A minibinder against a bacterial four helix bundle protein

The starting design was a 67-residue minibinder with three helices, set against a bacterial four helix bundle protein.

Target sequence: MSRDYKKLKVWEVSHNLVIKVYKVTKKFPQSEWLGLISQMRRSAVSIPANIVEGAGRKSQKEYLHFLQTALSSANELDYYIYLVKELEFIQNETYEELKKDTQQIIKMLQGLIYRINKDLIADG

Starting design: EELSEDLEDYLDGFVDYFIFHDDDEEEMRSFFEEYAKENGLEDLKEVFYSKAIDEFKERQAERKAAQ

Predicted structure:
């Protein structure tokens, strides 16, 4: 079985979100580079990075673990997107776009995780 | 009957699974029937399944065209 992460829509959407986060955070005050900007970028990159790592695993349990880590990172990013909107670093239009993308990823990951869990229960 | 945006996103995750694992249509239908029952979505199961199959076939066709 070939496990090509590029077949996954959740990877494609999360990859595109990383690019958006980098473009948006370029406009943030440079005083935030070692704090908020760094944390936002790390949480964003962690999403597709963990999807890629999980896709390379032979074990469904390991695959699930990496997807759960990606989900956790997506939830963290969702908070940062809300925070930077509240701090007025981004306008509402940008907030709504980033939030929609992040929420889409969260739901896609939840669906994928749910389905994999059914495999593990059935094999148990 | 229409699926909420949240349910459509969740469904996209299911389709990712089926694409990645090359599941057949029978396996997909069995999963969606069980999912609908377990989550109180019996009224939506045919809409849910129909949208999932359409998305699966559409993504398979797109991947073939890109090769």
């Amino acid at each position: 079985m070939s496990r090509d992460y590029k077949k996954l829509k959740v990877w494609e959407v999360s990859h595109n979100l990383v690019i958006k986060v980098y473009k948006v955070t370029k406009k943030f005050p440079q005083s935030e580079w070692l704090g908020l900007i760094s944390q936002m970028r790390r949480s964003a990159v962690s999403i597709p990075a963990n999807i890629v790592e999980g896709a390379g695993r032979k074990s469904q349990k390991e695959y699930l673990h990496f997807l759960q880590t990606a989900l956790s990172s997506a939830n963290e990013l969702d908070y940062y997107i809300y925070l930077v909107k509240e701090l007025e670093f981004i306008q509402n239009e940008t907030y709504e776009e980033l939030k929609k993308d992040t929420q889409q990823i969260i739901k896609m990951l939840q669906g994928l995780i749910y389905r994999i869990n059914k495999d593990l229960i059935a094999d148990g | 009957e229409e699926l909420s945006e949240d349910l459509e996103d969740y469904l996209d995750g299911f389709v990712d699974y089926f694409i990645f694992h090359d599941d057949d249509e029978e396996e997909m239908r069995s999963f969606f029937e069980e999912y609908a029952k377990e989550n109180g979505l019996e009224d939506l199961k045919e809409v849910f399944y129909s949208k999932a199959i359409d998305e699966f076939k559409e993504r398979q066709a797109e991947r073939k065209a890109a090769q």

Binder helix 1 lay along the target helix spanning K100 to D119 and reached the target's N-terminal region. Helix 2 covered target Y114 and K118, while helix 3 met target K7 and K9. All structures and outcomes here were model predictions, and experiments might show different effects on binding.

Round 1 made two mutations, E to Y at position 38 and E to L at position 55. E38 had hydrogen bonded to target Y114 and formed a salt bridge with target K118, while E55 grazed target K9. The modelled interface deteriorated. Y38 only brushed target Y114 and L55 made no lasting contact, so losing the polar links of E38 was the likely cost.

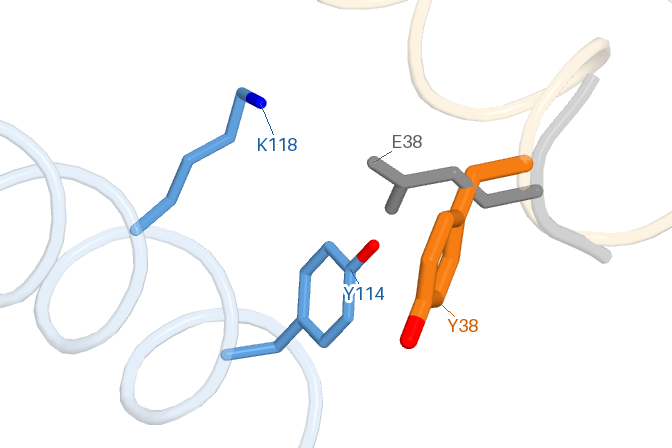
E to Y at position 38 beside target Y114 and K118, with the old side chain gray, the new one orange and target residues blue. Only one of the repeated predictions is pictured each time, with dashes for its possible hydrogen bonds; only those that persist from model to model count as bonds in the text.

Round 2 changed D to L at position 12 and F to Q at position 20. D12 had touched target M108 and paired with target K9, and F20 had rested against target R3, D4, L8, A55 and Y63. The interface improved, and both mutations were kept. L12 lay against target M108, a plausible hydrophobic match, while Q20 retained target R3, L8 and Y63 and hydrogen bonded to that tyrosine. Either could have supplied the gain.

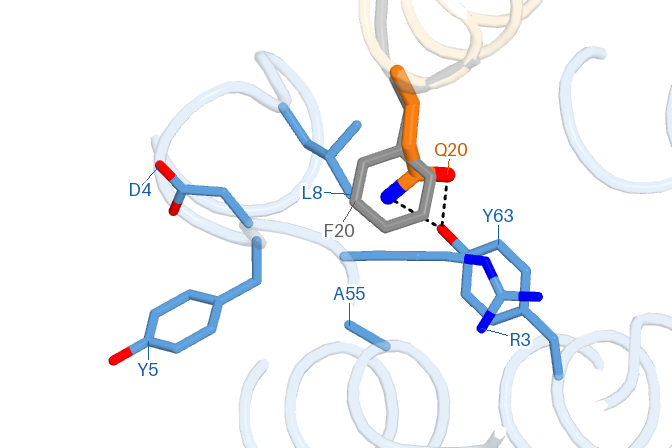
F to Q at position 20 among target R3, L8 and Y63.

Round 3 tried H to Y at position 21 and R to L at position 63. H21 had hydrogen bonded to target Q60, and R63 had pressed against the similarly charged target K7. The pair improved the modelled interface and was carried forward. Y21 reached target M1 and hydrogen bonded to target R3 and Q60, L63 stayed against target K7, and binder R59 gained bonds to the target backbone. Longer reach and less repulsion at target K7 may both have helped.

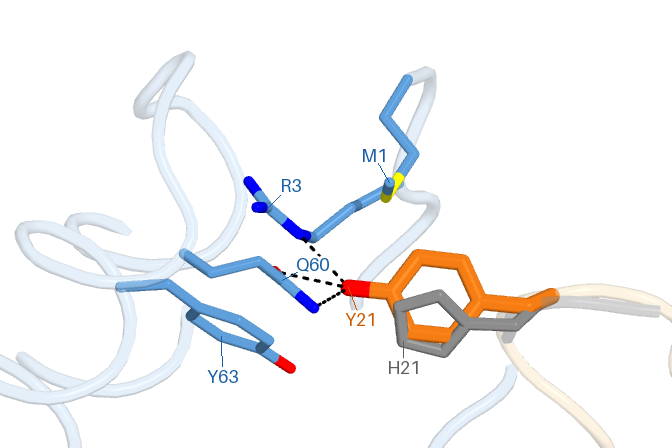
H to Y at position 21 near target M1, R3 and Q60.

Round 4 combined Y to F at position 10 with G to F at position 13. Y10 had touched target K107 and hydrogen bonded to target Q110, and G13 had skimmed target M108, G111 and L112. A large deterioration followed. The binder shifted, F10 lost contact, and F13 met target Q110, G111 and Y114. The ring probably needed more room than the glycine site offered.

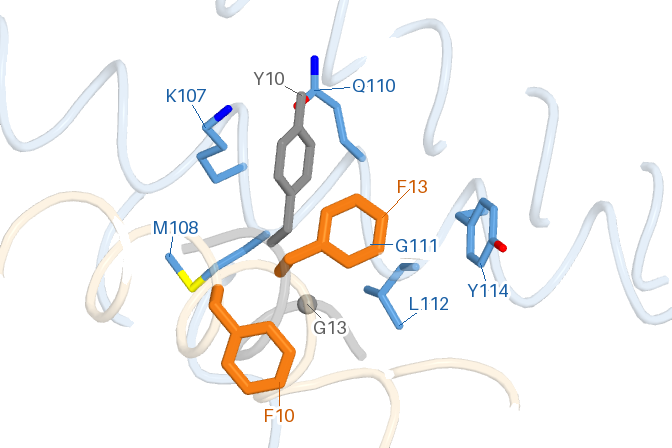
Y to F at position 10 and G to F at position 13, with target K107, Q110, G111 and Y114.

Round 5 reverted Y to H at position 21 and changed F to Y at position 31. Y21 had contacted target M1, R3 and Q60, and F31 target Y114 and R115. The interface deteriorated relative to the best design so far. H21 kept only target Q60 and Y31 only target R115, so either loss could have mattered.

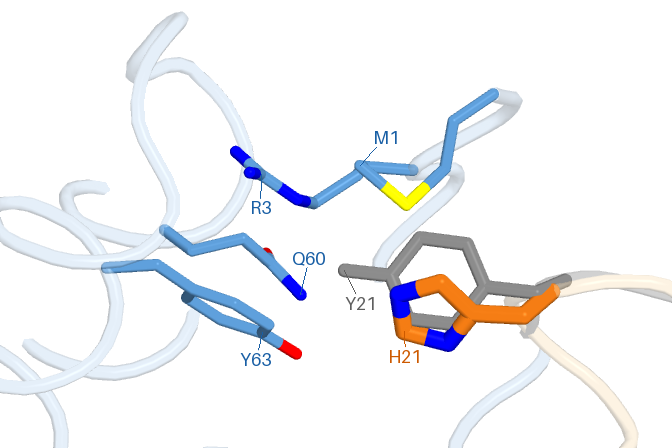
Y to H at position 21 near target M1, R3 and Q60.

Round 6 introduced G to R at position 13 and D to I at position 16. G13 had sat close to target G111, and D16 had hydrogen bonded to the backbone of target K9 and V10. The modelled interface deteriorated sharply, and the binder could not be placed reliably. Crowding at position 13 and lost backbone bonds were both plausible causes.

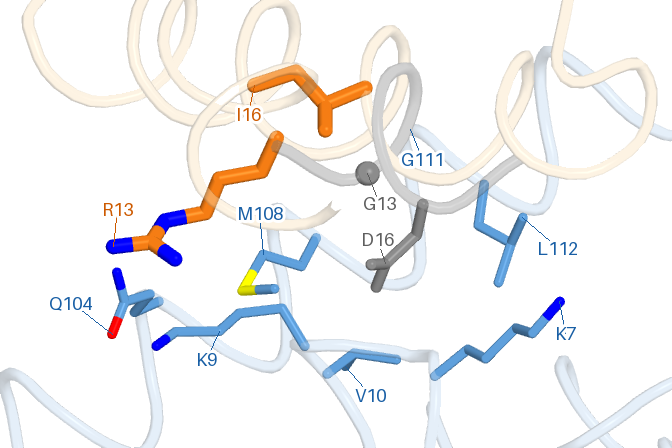
G to R at position 13 and D to I at position 16, laid onto the earlier pose beside target K9, V10 and G111.

Round 7 changed Y to I at position 10, Q to V at position 60 and E to K at position 62. Y10 had engaged target K107 and Q110, binder Q60 had no regular partner, and E62 had grazed target K9. The interface was essentially unchanged, and nothing was kept. I10 held target K107, V60 stayed clear and K62 brushed target E12. Binder R59 lost its salt bridge, without an evident net cost.

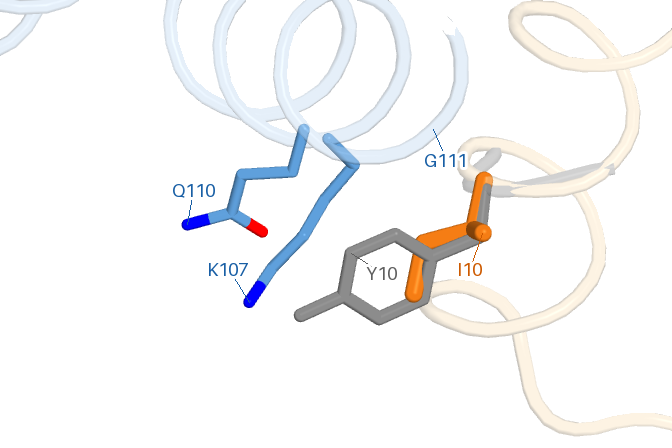
Y to I at position 10 beside target K107 and Q110.

Round 8 paired F to Y at position 18 with F to I at position 31. F18 had brushed target R115, while F31 had covered target Y114 and R115. The result was a poorer interface. Y18 gained a hydrogen bond to target R115, but I31 lost target Y114, as Y31 had. Phenylalanine seemed better shaped to span both residues.

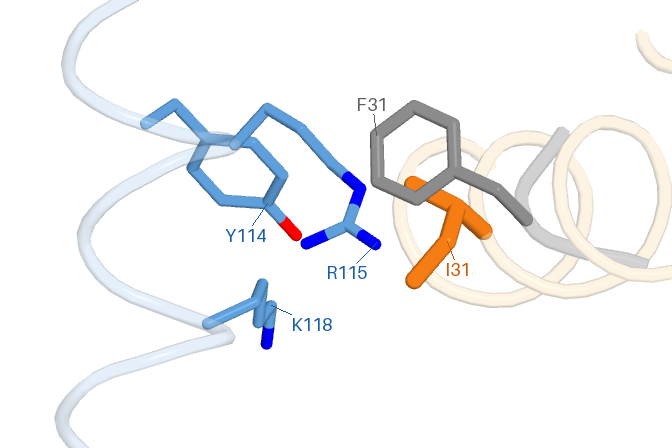
F to I at position 31 beside target Y114, R115 and K118.

Round 9 tried Y to S at position 10 and Y to R at position 35, replacing rings that lay on target K107 and Y114 respectively. The modelled interface deteriorated greatly. S10 scarcely reached the target, while R35 still met target Y114. Lost packing at position 10 may have contributed, as may the added charge near a basic surface.

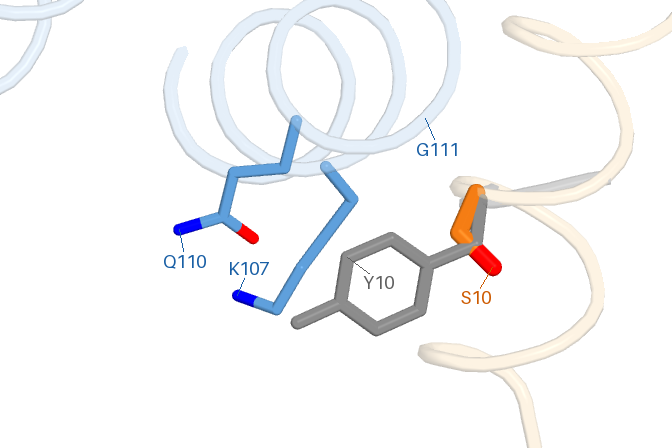
Y to S at position 10 near target K107, Q110 and G111.

Round 10 made G to I at position 13 and F to T at position 14. G13 had skimmed target M108, G111 and L112, and F14 had covered target G111 and Y114. The deterioration was severe, leaving no dependable pose. Added bulk at position 13 was again a suspect, though removing the neighboring ring could also have been responsible.

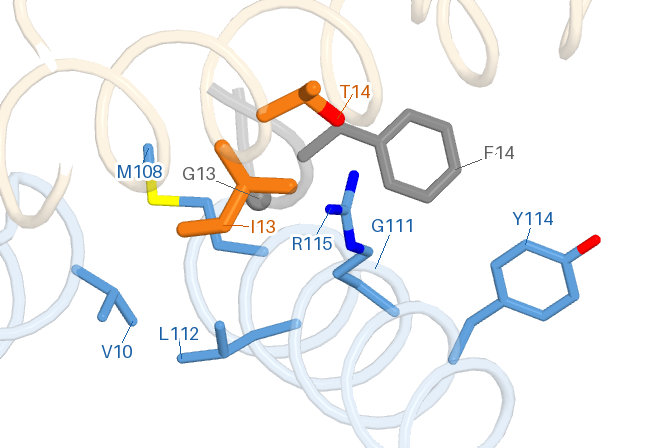
G to I at position 13 and F to T at position 14, with target M108, G111, L112 and Y114.

Round 11 changed F to H at position 14 and R to L at position 59. F14 had lain over target G111 and Y114, while R59 had bonded to the backbone of target K6 and K7 and paired with target E12. The interface deteriorated heavily, and the binder's placement became uncertain. Histidine was perhaps too polar for that patch, but its effect could not be separated from losing the arginine.

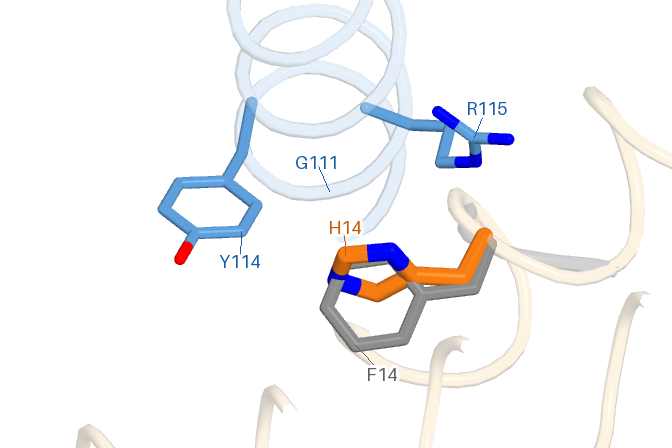
F to H at position 14 beside target G111, Y114 and R115.

Round 12 tested D to L at position 16 and E to L at position 62. D16 had bonded to the backbone of target K9 and V10, and E62 had grazed target K9. The modelled interface became much worse. L16 touched target L8, K9, V10 and M108, L62 sat free, and binder E34 and E38 lost polar links. Extra packing apparently could not replace a carboxylate accepting backbone hydrogen bonds.

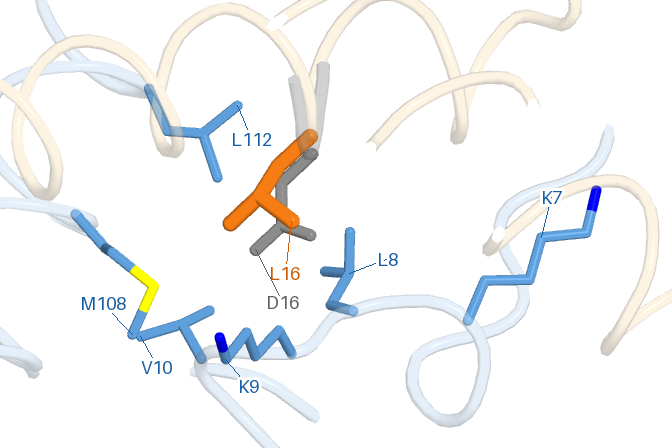
D to L at position 16 among target L8, K9, V10 and M108.

Round 13 combined Y to I at position 10, M to Q at position 28 and A to V at position 36. Only Y10 had made steady contact, with target K107 and Q110. The interface improved, and all three joined the best design so far. I10 retained target K107, and binder N39 gained a hydrogen bond to target Y114. Since I10 had also appeared in the neutral round 7, Q28 or V36 may have acted indirectly through helix 2, though the contacts did not settle this.

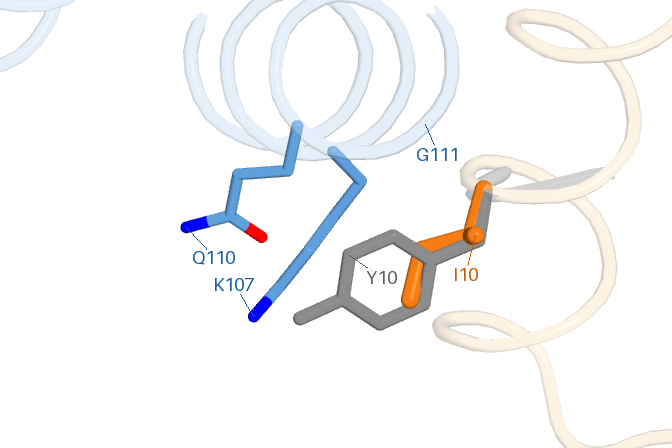
Y to I at position 10 with target K107, Q110 and G111.

Round 14 made Y to V at position 35, N to V at position 39 and L to T at position 63. Y35 and N39 had engaged target Y114, and L63 target K7. A steep deterioration resulted. V35 still touched the tyrosine, but V39 and T63 disengaged and binder R59 lost polar bonds, which probably loosened both flanking helices.

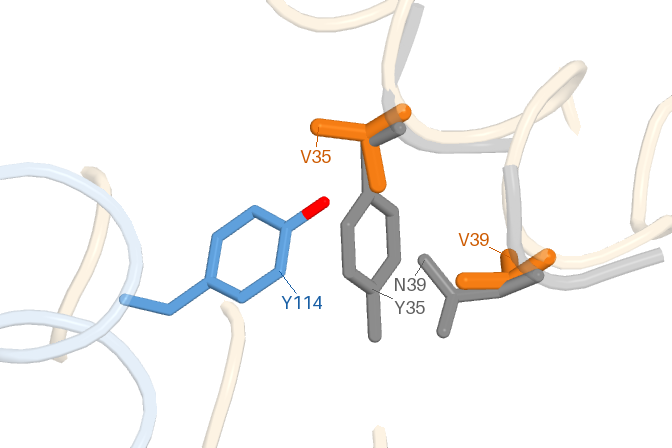
Y to V at position 35 and N to V at position 39 around target Y114.

Round 15 tried S to A at position 30 and R to Q at position 59. S30 had no steady target partner, whereas R59 had contacted target K7, K9 and E12. The interface held about level, and neither mutation was adopted. Q59 kept only target K9, which gained a salt bridge from binder E62. That pairing and reduced repulsion may have offset the lost bonds.

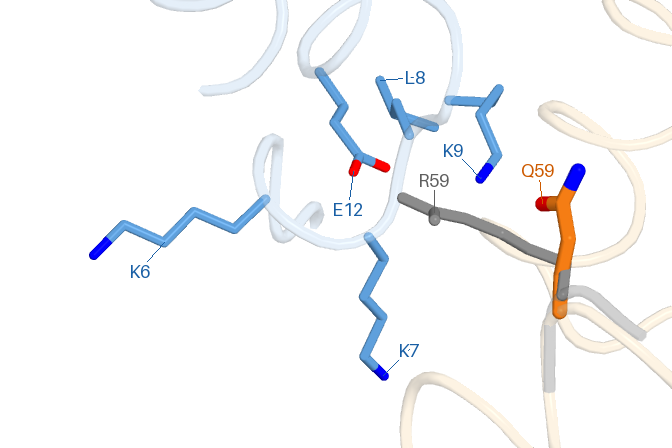
R to Q at position 59 near target K7, K9 and E12.

Round 16 joined E to K at position 58, outside the contact surface, with R to Q at position 59, again replacing the partner of target K7, K9 and E12. Little changed, and the best design so far stood. K58 stayed clear and Q59 rested on target K9, suggesting that the arginine's polar bonds were dispensable.

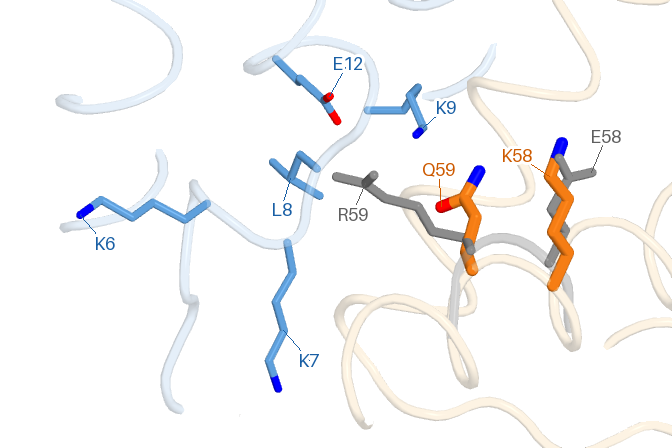
E to K at position 58 and R to Q at position 59, with target K7, K9 and E12.

Round 17 changed Y to V at position 17 and F to L at position 18. Y17 had nestled among target L112, R115, I116 and D119, hydrogen bonding to the charged pair, while F18 grazed target R115. The modelled interface deteriorated badly. V17 kept only target L112 and R115, L18 lost touch, and binder F14 lost its packing. Valine probably lacked both the reach and the hydroxyl for this site.

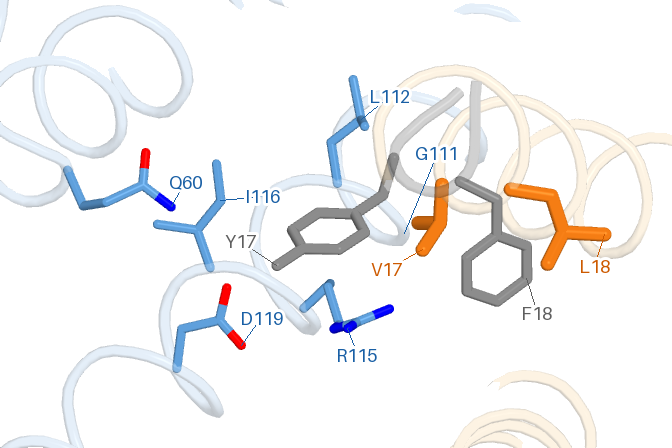
Y to V at position 17 and F to L at position 18, with target L112, R115, I116 and D119.

Round 18 tested E to K at position 5 and E to L at position 34. E5 had brushed target K100, and E34 had formed a salt bridge with target K118. No appreciable change followed, so neither was retained. K5 grazed target Q104, and L34 leaned on target K118, perhaps replacing charge pairing with nonpolar contact.

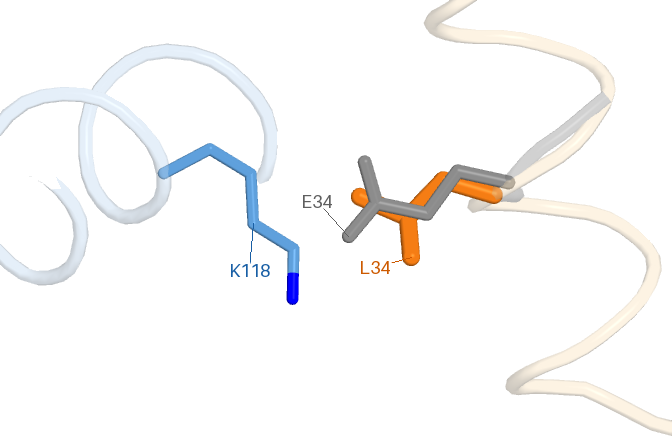
E to L at position 34 beside target K118.

Round 19 paired F to W at position 14 with R to Q at position 59. F14 had covered target G111 and Y114, and R59 had met target K7, K9 and E12. The interface deteriorated. W14 bonded to the backbone of target G111, but both it and binder N39 lost target Y114, while Q59 kept target K9. With Q59 tolerated earlier, the larger ring was the likelier cause.

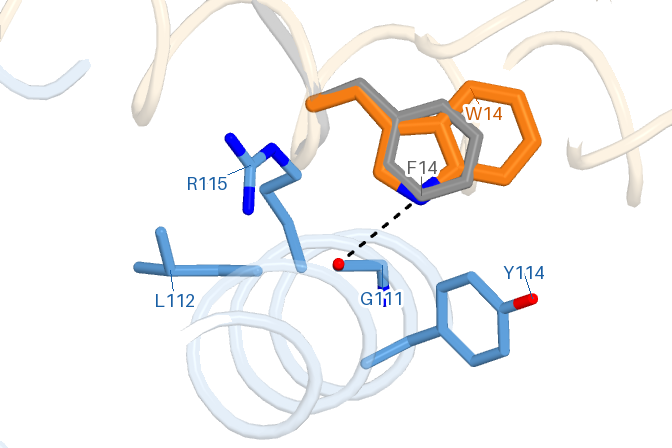
F to W at position 14 beside target G111 and Y114.

The best design overall carried L12, Q20, Y21, L63, I10, Q28 and V36, from rounds 2, 3 and 13. Its interface was confidently predicted and greatly improved over the start.

Final design: EELSEDLEDILLGFVDYFIQYDDDEEEQRSFFEEYVKENGLEDLKEVFYSKAIDEFKERQAELKAAQ

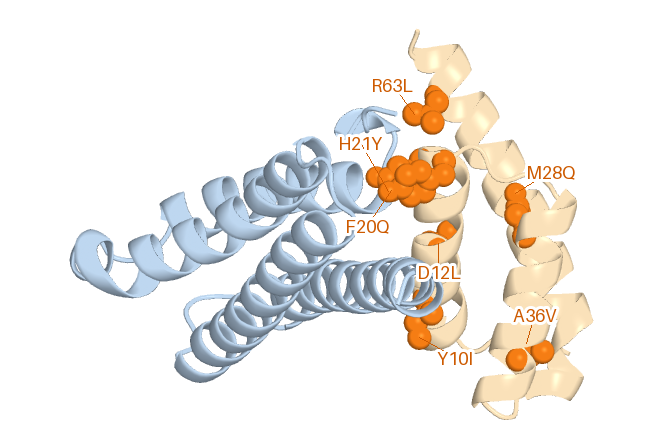
The final complex, with the target pale blue, the binder pale orange and side chains differing from the start as orange spheres.

Against this target, the predictions favored a first helix with glycine at position 13, phenylalanine at 14 over target G111 and Y114, aspartate at 16 bonding to the target backbone, and tyrosine at 17 reaching target R115 and D119. Around that core they favored leucine at 12 and 63, hydrogen-bonding glutamine and tyrosine at 20 and 21, and binder F31, Y35, E38 and N39 surrounding target Y114. Position 10 accepted isoleucine or tyrosine, 34 glutamate or leucine, and 59 arginine or glutamine. They disfavored bulk at 13, hydrophobic replacements at 16, a short side chain at 17 and lost contact with target Y114. Because mutations always came in groups, each preference remained an inference.